# Shaping a minibinder for D,D-heptose 1,7-bisphosphate phosphatase

The target is D,D-heptose 1,7-bisphosphate phosphatase from Bacteroidota. The site is formed mostly by loops and helices, and it mixes nonpolar side chains with charged ones. Every structure and binding effect described here is computed rather than measured.

Target sequence: MNSNKRFALFLDRDGVINRRVVGGYVVRPSEFEFLPGVLEAFSIFSKLFYPIIIVTNQQGISKGKMTEEQLTEIHSYMKEEILKAGGEIHAIYHCPHLRSSGSTCRKPRPGMALRARRDFPELNFKHSVMVGDMISDMVFGHNLKMITVLIGNEEFARKYPKLIDYRFNSLIEFSNFLSATIMNHQSEI

Starting binder, 93 residues: MSEVEEVIMLAEEYFEKGLEEVGYLLLFLLKLYQKDLSDEEIEEEIKKEYKKRGGKFSLGIVQVLLIEIADIFDDGEKPEQIARIYEKVAKSQ

Modelled complex:
């Protein structure tokens, strides 16, 4: 049996998977809205990537806006819906600390990725993709030598091409790009 | 540490990473956020910044930076007001 290692996929949550609550927090499952096409995109990602890892800054916990238990409920809901759609998430890491705490887990610092490498020993950051919608996501992925994918801003991507390798309007656009690219390069069935 | 100090620290991180224009834009947006300005006054400040920058806007970067300010201050309303006015000025230029 001969299998190639798949690239790892790291994703931000807010603004990538679910609609961002600007200036606030998603604090319960009923407030968690998948962005259009995300569930379909995950069914494609599960064929292409291993592991698929969420890395999310959640300072709302340290600000007292939600509890660890509430966040667990939100992430259980997210995982269940993705699984129903034929996708999978292999790990979720969050950083509950305030930006001002100096914590190494808060993106763009690498702590959540280092924890993922401990949990998935074969993980190679140079063979990994980071998908995010904020500058901190691009810096996080770039500093770890990952391939960086921006969801959203074309102008920012054009201005900083060394920081941002690819840019799409949505996860479904990214997944369609991957499907087209892989059909050109993989052994076929 | 205060929210203002957090934004200043974030701008310093951008300077250290070679993203100076991002850092300057963040500090400009902080200035707009801190002041009790009318819509007309915000519009005037944005127009002055537009001319200072040679008539080019970085709307996508501004929008991302206003999300950072919103998250730091736990306030979505004033950053949204500023984003709307910035977009208006950019389209009218």
């Amino acid at each position: 049996m001969n299998s190639n290692k798949r690239f790892a996929l790291f994703l931000d949550r807010d603004g990538v998977i679910n609609r961002r609550v600007v200036g606030g927090y998603v604090v319960r499952p009923s407030e968690f809205e998948f962005l259009p096409g995300v569930l379909e995109a995950f069914s494609i990602f599960s064929k292409l990537f291993y592991p698929i890892i969420i890395v999310t800054n959640q300072q709302g916990i340290s600000k007292g806006k939600m509890t660890e238990e509430q966040l667990t409920e939100i992430h259980s809901y997210m995982k269940e819906e993705i699984l129903k759609a034929g996708g999978e998430i292999h790990a979720i890491y969050h950083c509950p600390h305030l930006r001002s705490s100096g914590s190494t887990c808060r993106k763009p610092r690498p702590g959540m990725a280092l924890r993922a490498r401990r949990d998935f020993p074969e993980l190679n950051f140079k063979h990994s993709v980071m998908v995010g919608d904020m500058i901190s996501d691009m810096v996080f992925g770039h500093n770890l030598k990952m391939i960086t994918v921006l969801i959203g801003n074309e102008e920012f991507a054009r201005k900083y091409p060394k920081l941002i390798d690819y840019r799409f309007n949505s996860l479904i656009e990214f997944s369609n790009f991957l499907s087209a690219t892989i059909m050109n390069h993989q052994s076929e069935i | 540490m205060s929210e203002v100090e957090e934004v200043i620290m974030l701008a310093e991180e951008y300077f250290e990473k070679g993203l100076e224009e991002v850092g300057y834009l963040l500090l400009f947006l902080l200035k707009l956020y801190q002041k009790d300005l009318s819509d007309e006054e915000i519009e005037e400040e944005i127009k002055k910044e537009y001319k200072k920058r040679g008539g080019k806007f970085s709307l996508g970067i501004v929008q991302v930076l206003l999300i950072e300010i919103a998250d730091i201050f736990d306030d979505g309303e004033k950053p949204e007001q500023i984003a709307r006015i910035y977009e208006k000025v950019a389209k009218s230029q």

At the start, the binder's helix 4 lies against target Met134, Ile135 and Phe156, and acidic residues in and just after it reach target Arg20, Lys63 and Arg99. Helices 1 and 2 and their connecting loop add contacts with target Val139, Lys159 and Tyr160. Each design is built on the best one so far, called the baseline, and compared with it.

## The charged rim and nonpolar contacts

Relative to the starting baseline, E6F/E21V/E68L/D74S makes a far poorer predicted binder. In the baseline, binder Glu21, Glu68 and Asp74 form salt bridges with target Lys159, Arg99 and Lys63, respectively, while binder Glu6 only grazes the surface. The new design has no reliable pose, so its contacts cannot be read. Stripping acids from opposite these basic residues is a plausible cause, though no single substitution can be blamed.

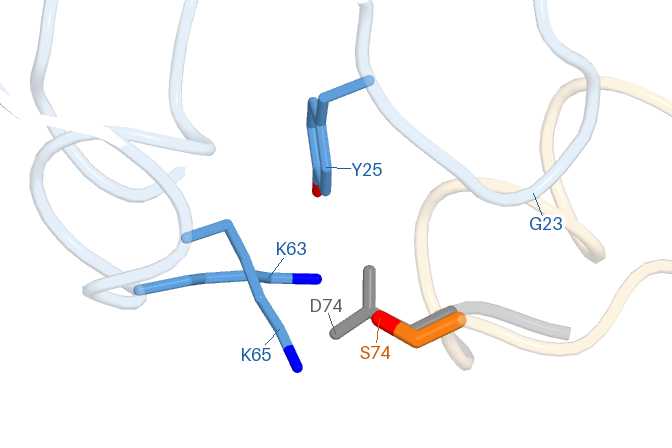
D74S, laid onto the baseline pose, is shown with target Tyr25 and Lys63, with the old side chain gray, the new one orange and target residues blue. Each close-up shows one of several predicted models, with close polar atoms joined by dashes; the description keeps to bonds found in a majority of the models.

Following L10K/K17E/L19F/V64I, the modelled complex is much less stable. Binder Lys17 originally rests on target Val139, Leu19 on target Tyr160, and Val64 on target Met134 and Ile135. The substitutions reverse a charge, enlarge two nonpolar side chains and put a lysine near target Arg99. Crowding or repulsion could contribute, but the binder's placement is too uncertain to tell.

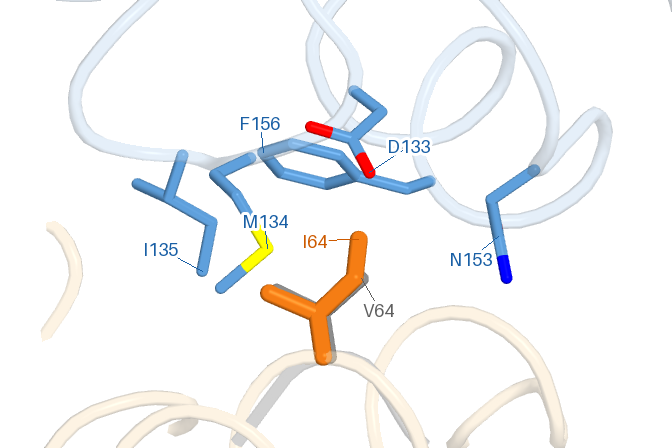
V64I, laid onto the baseline pose, is shown with target Met134, Ile135 and Asn153.

If the binder takes on E21D/F57H/I72V/D74P, its engagement is predicted to be severely impaired. Binder Asp21 keeps the salt bridge to target Lys159, Val72 keeps a backbone hydrogen bond to target Lys63, and His57 only brushes target Glu155. In the loop after helix 4, however, Pro74 loses the aspartate's hydrogen bond to target Tyr25 and its salt bridge to target Lys63. Binder Glu68 also parts from target Arg99. These losses may outweigh new contacts from helix 1, and the starting design remains the baseline.

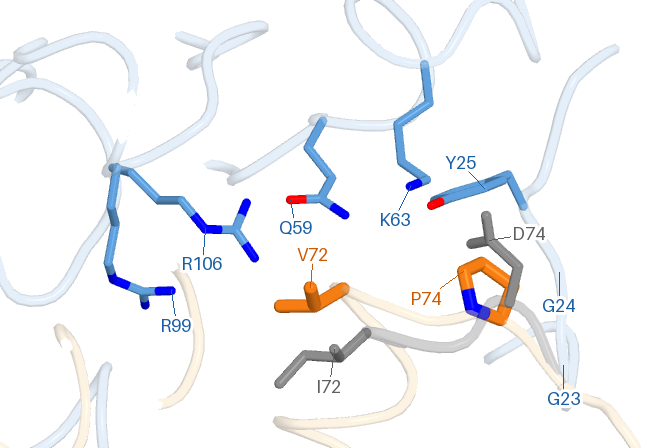
D74P and I72V are shown with target Gly23, Tyr25, Gln59 and Lys63.

## Helix 4 and the patch around target Met134

The predicted binding outcome for V64M, set against the baseline, is a gain. On helix 4, Met64 keeps the valine's contacts with target Met134 and Ile135 and extends to target Asn153. A longer, flexible nonpolar chain probably fills this patch more completely. Elsewhere, binder Met9 settles against target Arg99 and Ser100. V64M is carried forward.

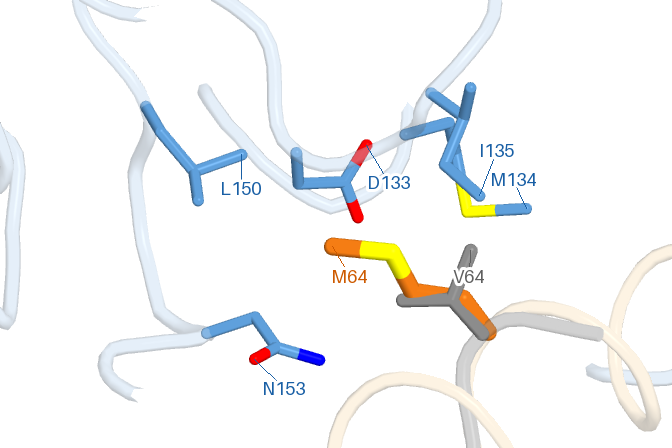
V64M is shown with target Met134, Ile135 and Asn153.

With M64W, the binder's predicted hold on the target loosens. Tryptophan retains methionine's partners, adds target Asp133, Leu150 and Phe156, and hydrogen-bonds to the backbone of that aspartate. The contacts alone do not explain the loss. The rigid ring may fit less comfortably than a flexible chain, a reminder that touching more residues need not help.

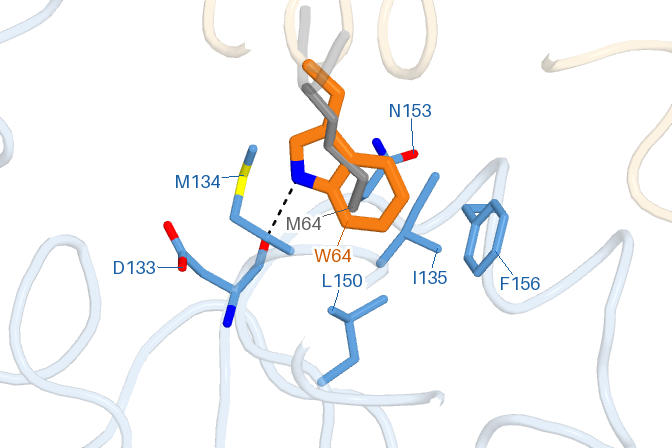
M64W is shown with target Asp133, Met134, Leu150 and Phe156.

Compared with the baseline, I61W gives a much poorer binder in the prediction. Ile61, also on helix 4, sits against target Phe156, and tryptophan keeps that contact while reaching target Tyr160. Meanwhile binder Gly60 loses its backbone hydrogen bond to target Asn153, and binder Met9 leaves target Arg99 and Ser100. The added bulk may disturb how the whole binder sits.

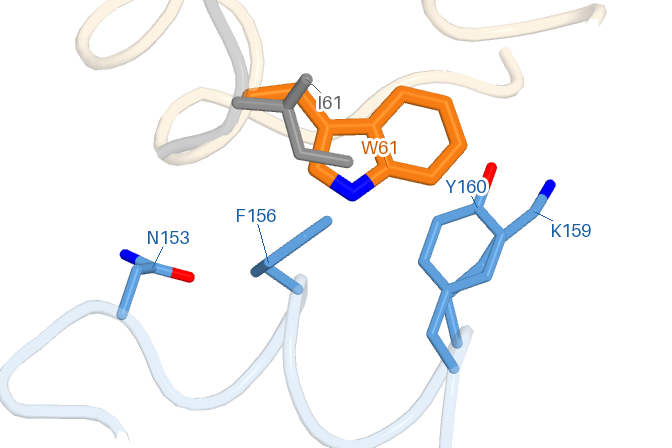
I61W is shown with target Asn153, Phe156 and Tyr160.

After M64T, the complex is predicted to be less stable. Threonine still touches target Met134 and Ile135 but, like the original valine, falls short of target Asn153. The same contacts of binder Gly60 and Met9 disappear again. A short, partly polar side chain seems to underfill the patch, and Met64 stays.

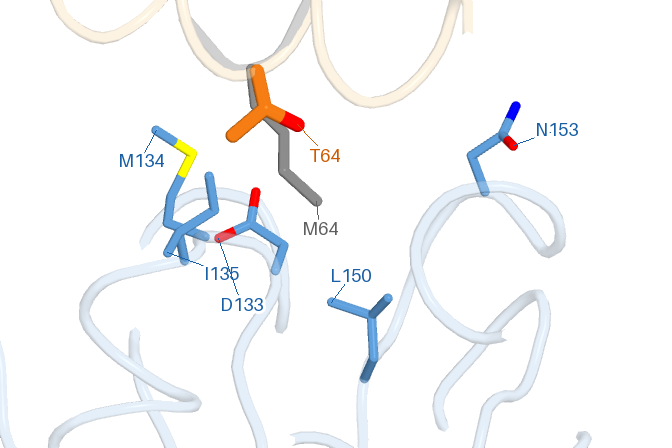
M64T is shown with target Met134, Ile135 and Asn153.

Should the binder take on E6V/V22W/E68W/I72Y, its engagement is expected to suffer greatly. In the baseline, binder Val22 lies on target Tyr160, Glu68 lies on target Met134, and the backbone of Ile72 hydrogen-bonds to target Lys63. Large rings at these positions may crowd the interface, and the design also gives up two acids. Without a dependable pose, both explanations remain guesses.

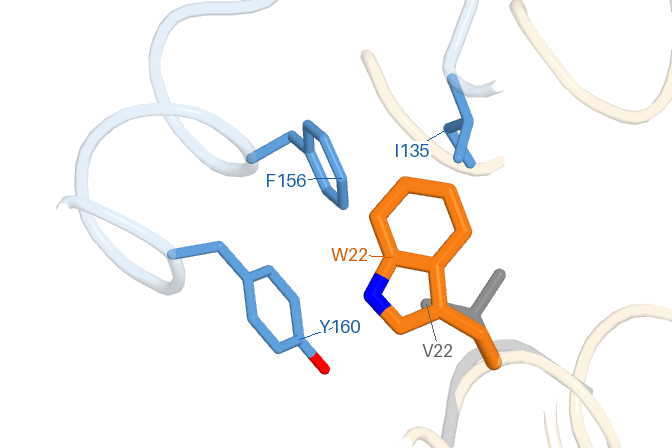
Binder V22W, laid onto the baseline pose, is shown with target Ile135, Phe156 and Tyr160.

For L19Q/F57M/M64Q/I67M, the computed binding outcome is a large loss. Glutamine replaces binder Leu19 and Met64, putting polar amides where nonpolar chains meet target Tyr160, Met134 and Ile135. Binder Ile67, which lies against target Arg20, Val22 and Met134, also changes shape. The added polarity may be costly, but no trustworthy pose emerges and the substitutions cannot be separated.

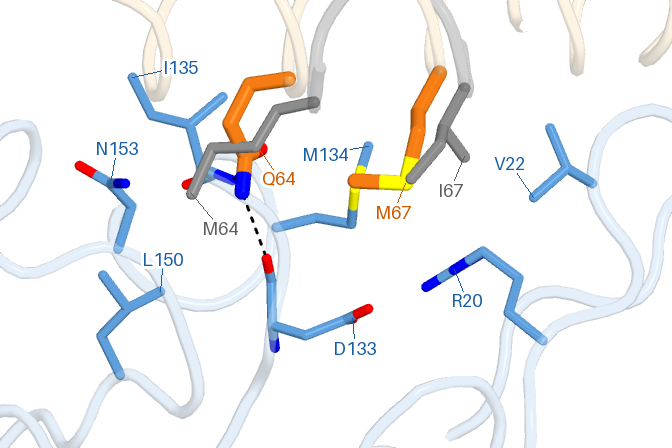
M64Q and I67M are shown with target Arg20, Val22, Met134 and Ile135.

## Helix 1 and the binder's loops

With L10E, the modelled hold on the target is essentially unchanged. Leu10, on helix 1, leans on target Arg99, and glutamate keeps that contact while adding a salt bridge. An exposed ion pair often yields little because both charges must shed water, and here binder Gly60 also loses its hydrogen bond to target Asn153. The baseline keeps Leu10.

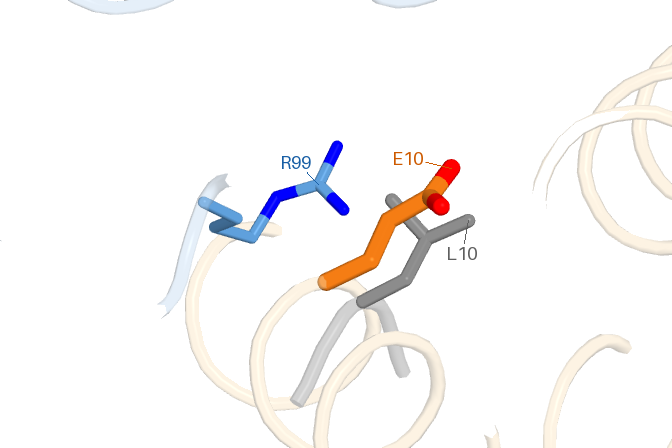
L10E is shown with target Arg99.

Relative to the baseline, L19I makes a better predicted binder. Both side chains touch target Tyr160 from the loop after helix 1, so the visible differences lie nearby. Binder Glu13 now meets target Pro108, Tyr14 meets target Val139, and Lys17 hydrogen-bonds to target His142, although Glu13 gives up a salt bridge with target Arg99. Isoleucine branches closer to the backbone, which may seat the neighbouring helix better. L19I joins V64M in the baseline.

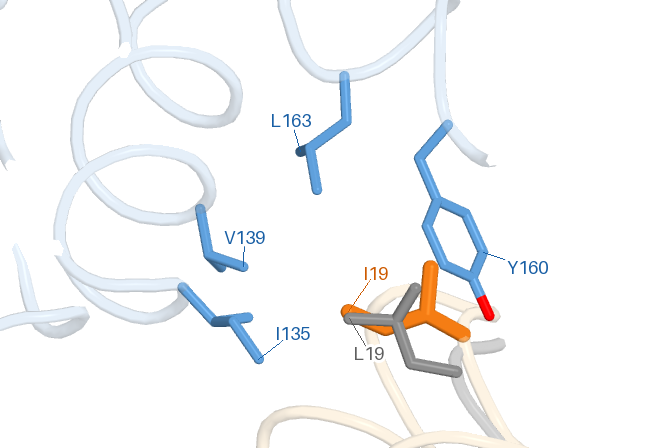
L19I is shown with target Val139, Tyr160 and Leu163.

Following S58E, the computed complex is about equally stable. Ser58, in the loop before helix 4, hydrogen-bonds to target Glu155. Glutamate gives up that bond and brings a like charge close to Glu155, but it also touches the positively charged target Lys159. These effects may cancel, and the baseline is unchanged.

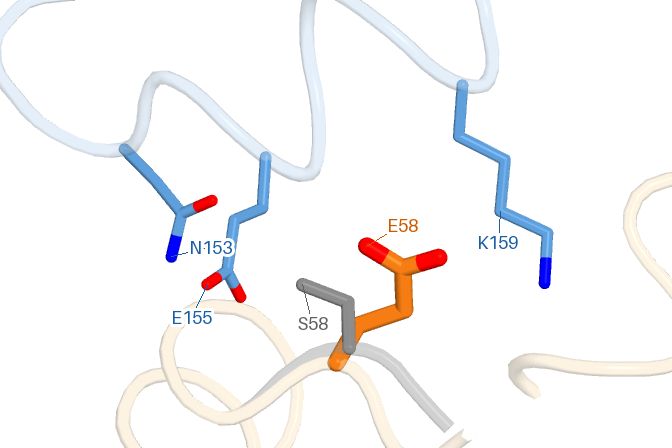
S58E is shown with target Asn153, Glu155 and Lys159.

If the binder adopts E6V/V22I/I61Y/D71S, its predicted engagement is badly impaired. It also moves to a different pose. Binder residue 6 leaves target Arg99 for target Tyr160 and Leu163, and binder residue 71 trades its salt bridge with target Arg20 for contacts around target Ile135. Binder Ile22 and Tyr61 find no lasting partner. The lost acids may help orient the binder, though the larger ring at position 61 could also displace it.

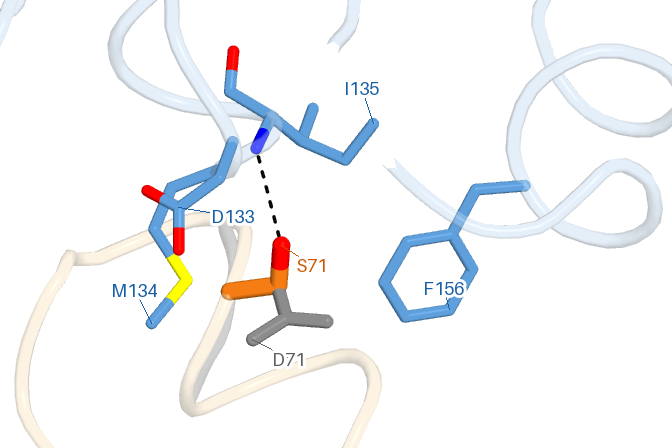
D71S is shown with target Met134, Ile135 and Phe156, with the old binder laid onto the new pose.

The predicted binding outcome for E6Q, against the baseline, is a loss. By now Glu6, on helix 1, forms a salt bridge with target Arg99 and hydrogen bonds with both Arg99 and the adjacent Ser100. Glutamine touches the same pair without those bonds, and binder Met9 and Leu10 lose their contacts there. Since the two side chains are similar in size, the carboxylate is probably what matters.

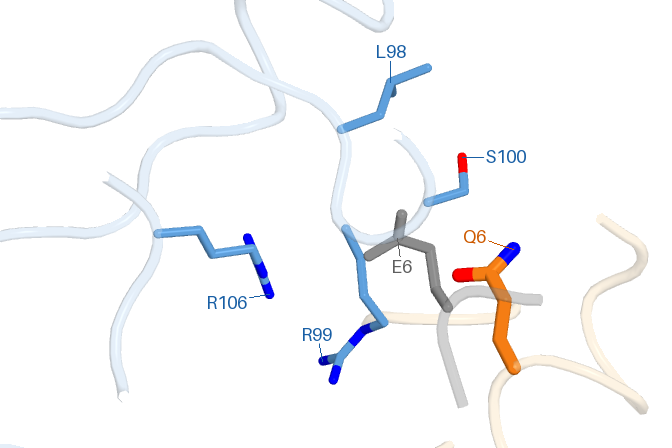
E6Q is shown with target Leu98, Arg99 and Ser100.

With L10A/F57I/S58E/Q81R, the predicted hold on the target tightens. Binder Ala10 still touches target Arg99, and binder Glu13 and Glu68 both regain salt bridges with it, perhaps because alanine leaves more room. Binder Glu58 now forms a salt bridge with target Lys159. Binder positions 57, in a loop, and 81, on helix 5, make no lasting contact before or after. S58E alone is about neutral and the others are untested alone, so the credit goes to the combination, which is carried forward.

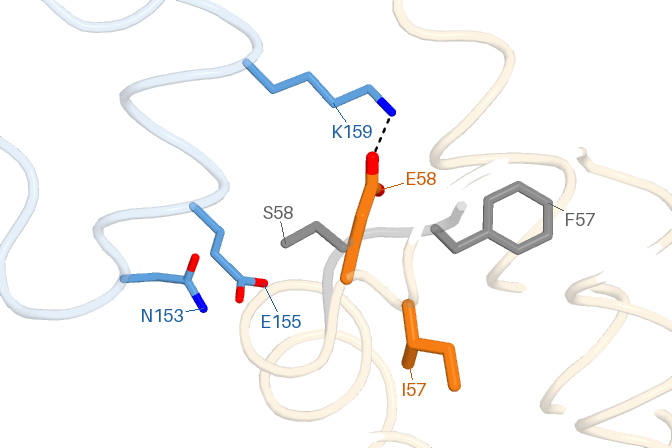
S58E and F57I are shown with target Asn153, Glu155 and Lys159.

## The whole interface

The best design overall carries L10A/L19I/F57I/S58E/V64M/Q81R. It is predicted to bind far better than the starting design, and its interface is modelled with confidence.

Final sequence: MSEVEEVIMAAEEYFEKGIEEVGYLLLFLLKLYQKDLSDEEIEEEIKKEYKKRGGKIELGIVQMLLIEIADIFDDGEKPERIARIYEKVAKSQ

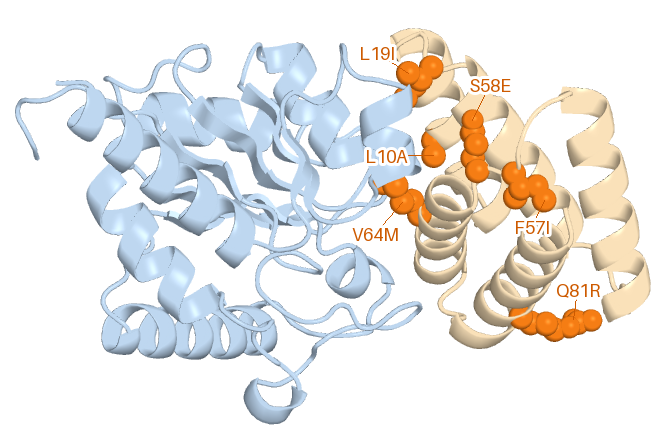
The final complex is shown with the target pale blue, the binder pale orange and the side chains that differ from the start as orange spheres.

The predictions favor medium-sized nonpolar side chains against the target's hydrophobic patch. On the binder, that means flexible Met64 over target Met134 and Ile135, Ile61 against target Phe156, and Ile19 and Val22 against target Tyr160.

Around that patch, they favor acids facing the target's basic residues. The clearest case is binder Glu6 at target Arg99, which binder Glu13 and Glu68 also engage. Binder Asp71 pairs with target Arg20, Asp74 with target Lys63, and Glu21 and Glu58 with target Lys159, although support for these comes only from modelled contacts and combined substitutions. An extra acid at binder position 10 or 58 does little alone.

The predictions disfavor tryptophan at binder positions 61 and 64, short or polar side chains at 64, and neutralizing Glu6. Less specifically, they disfavor designs that remove several interface acids at once.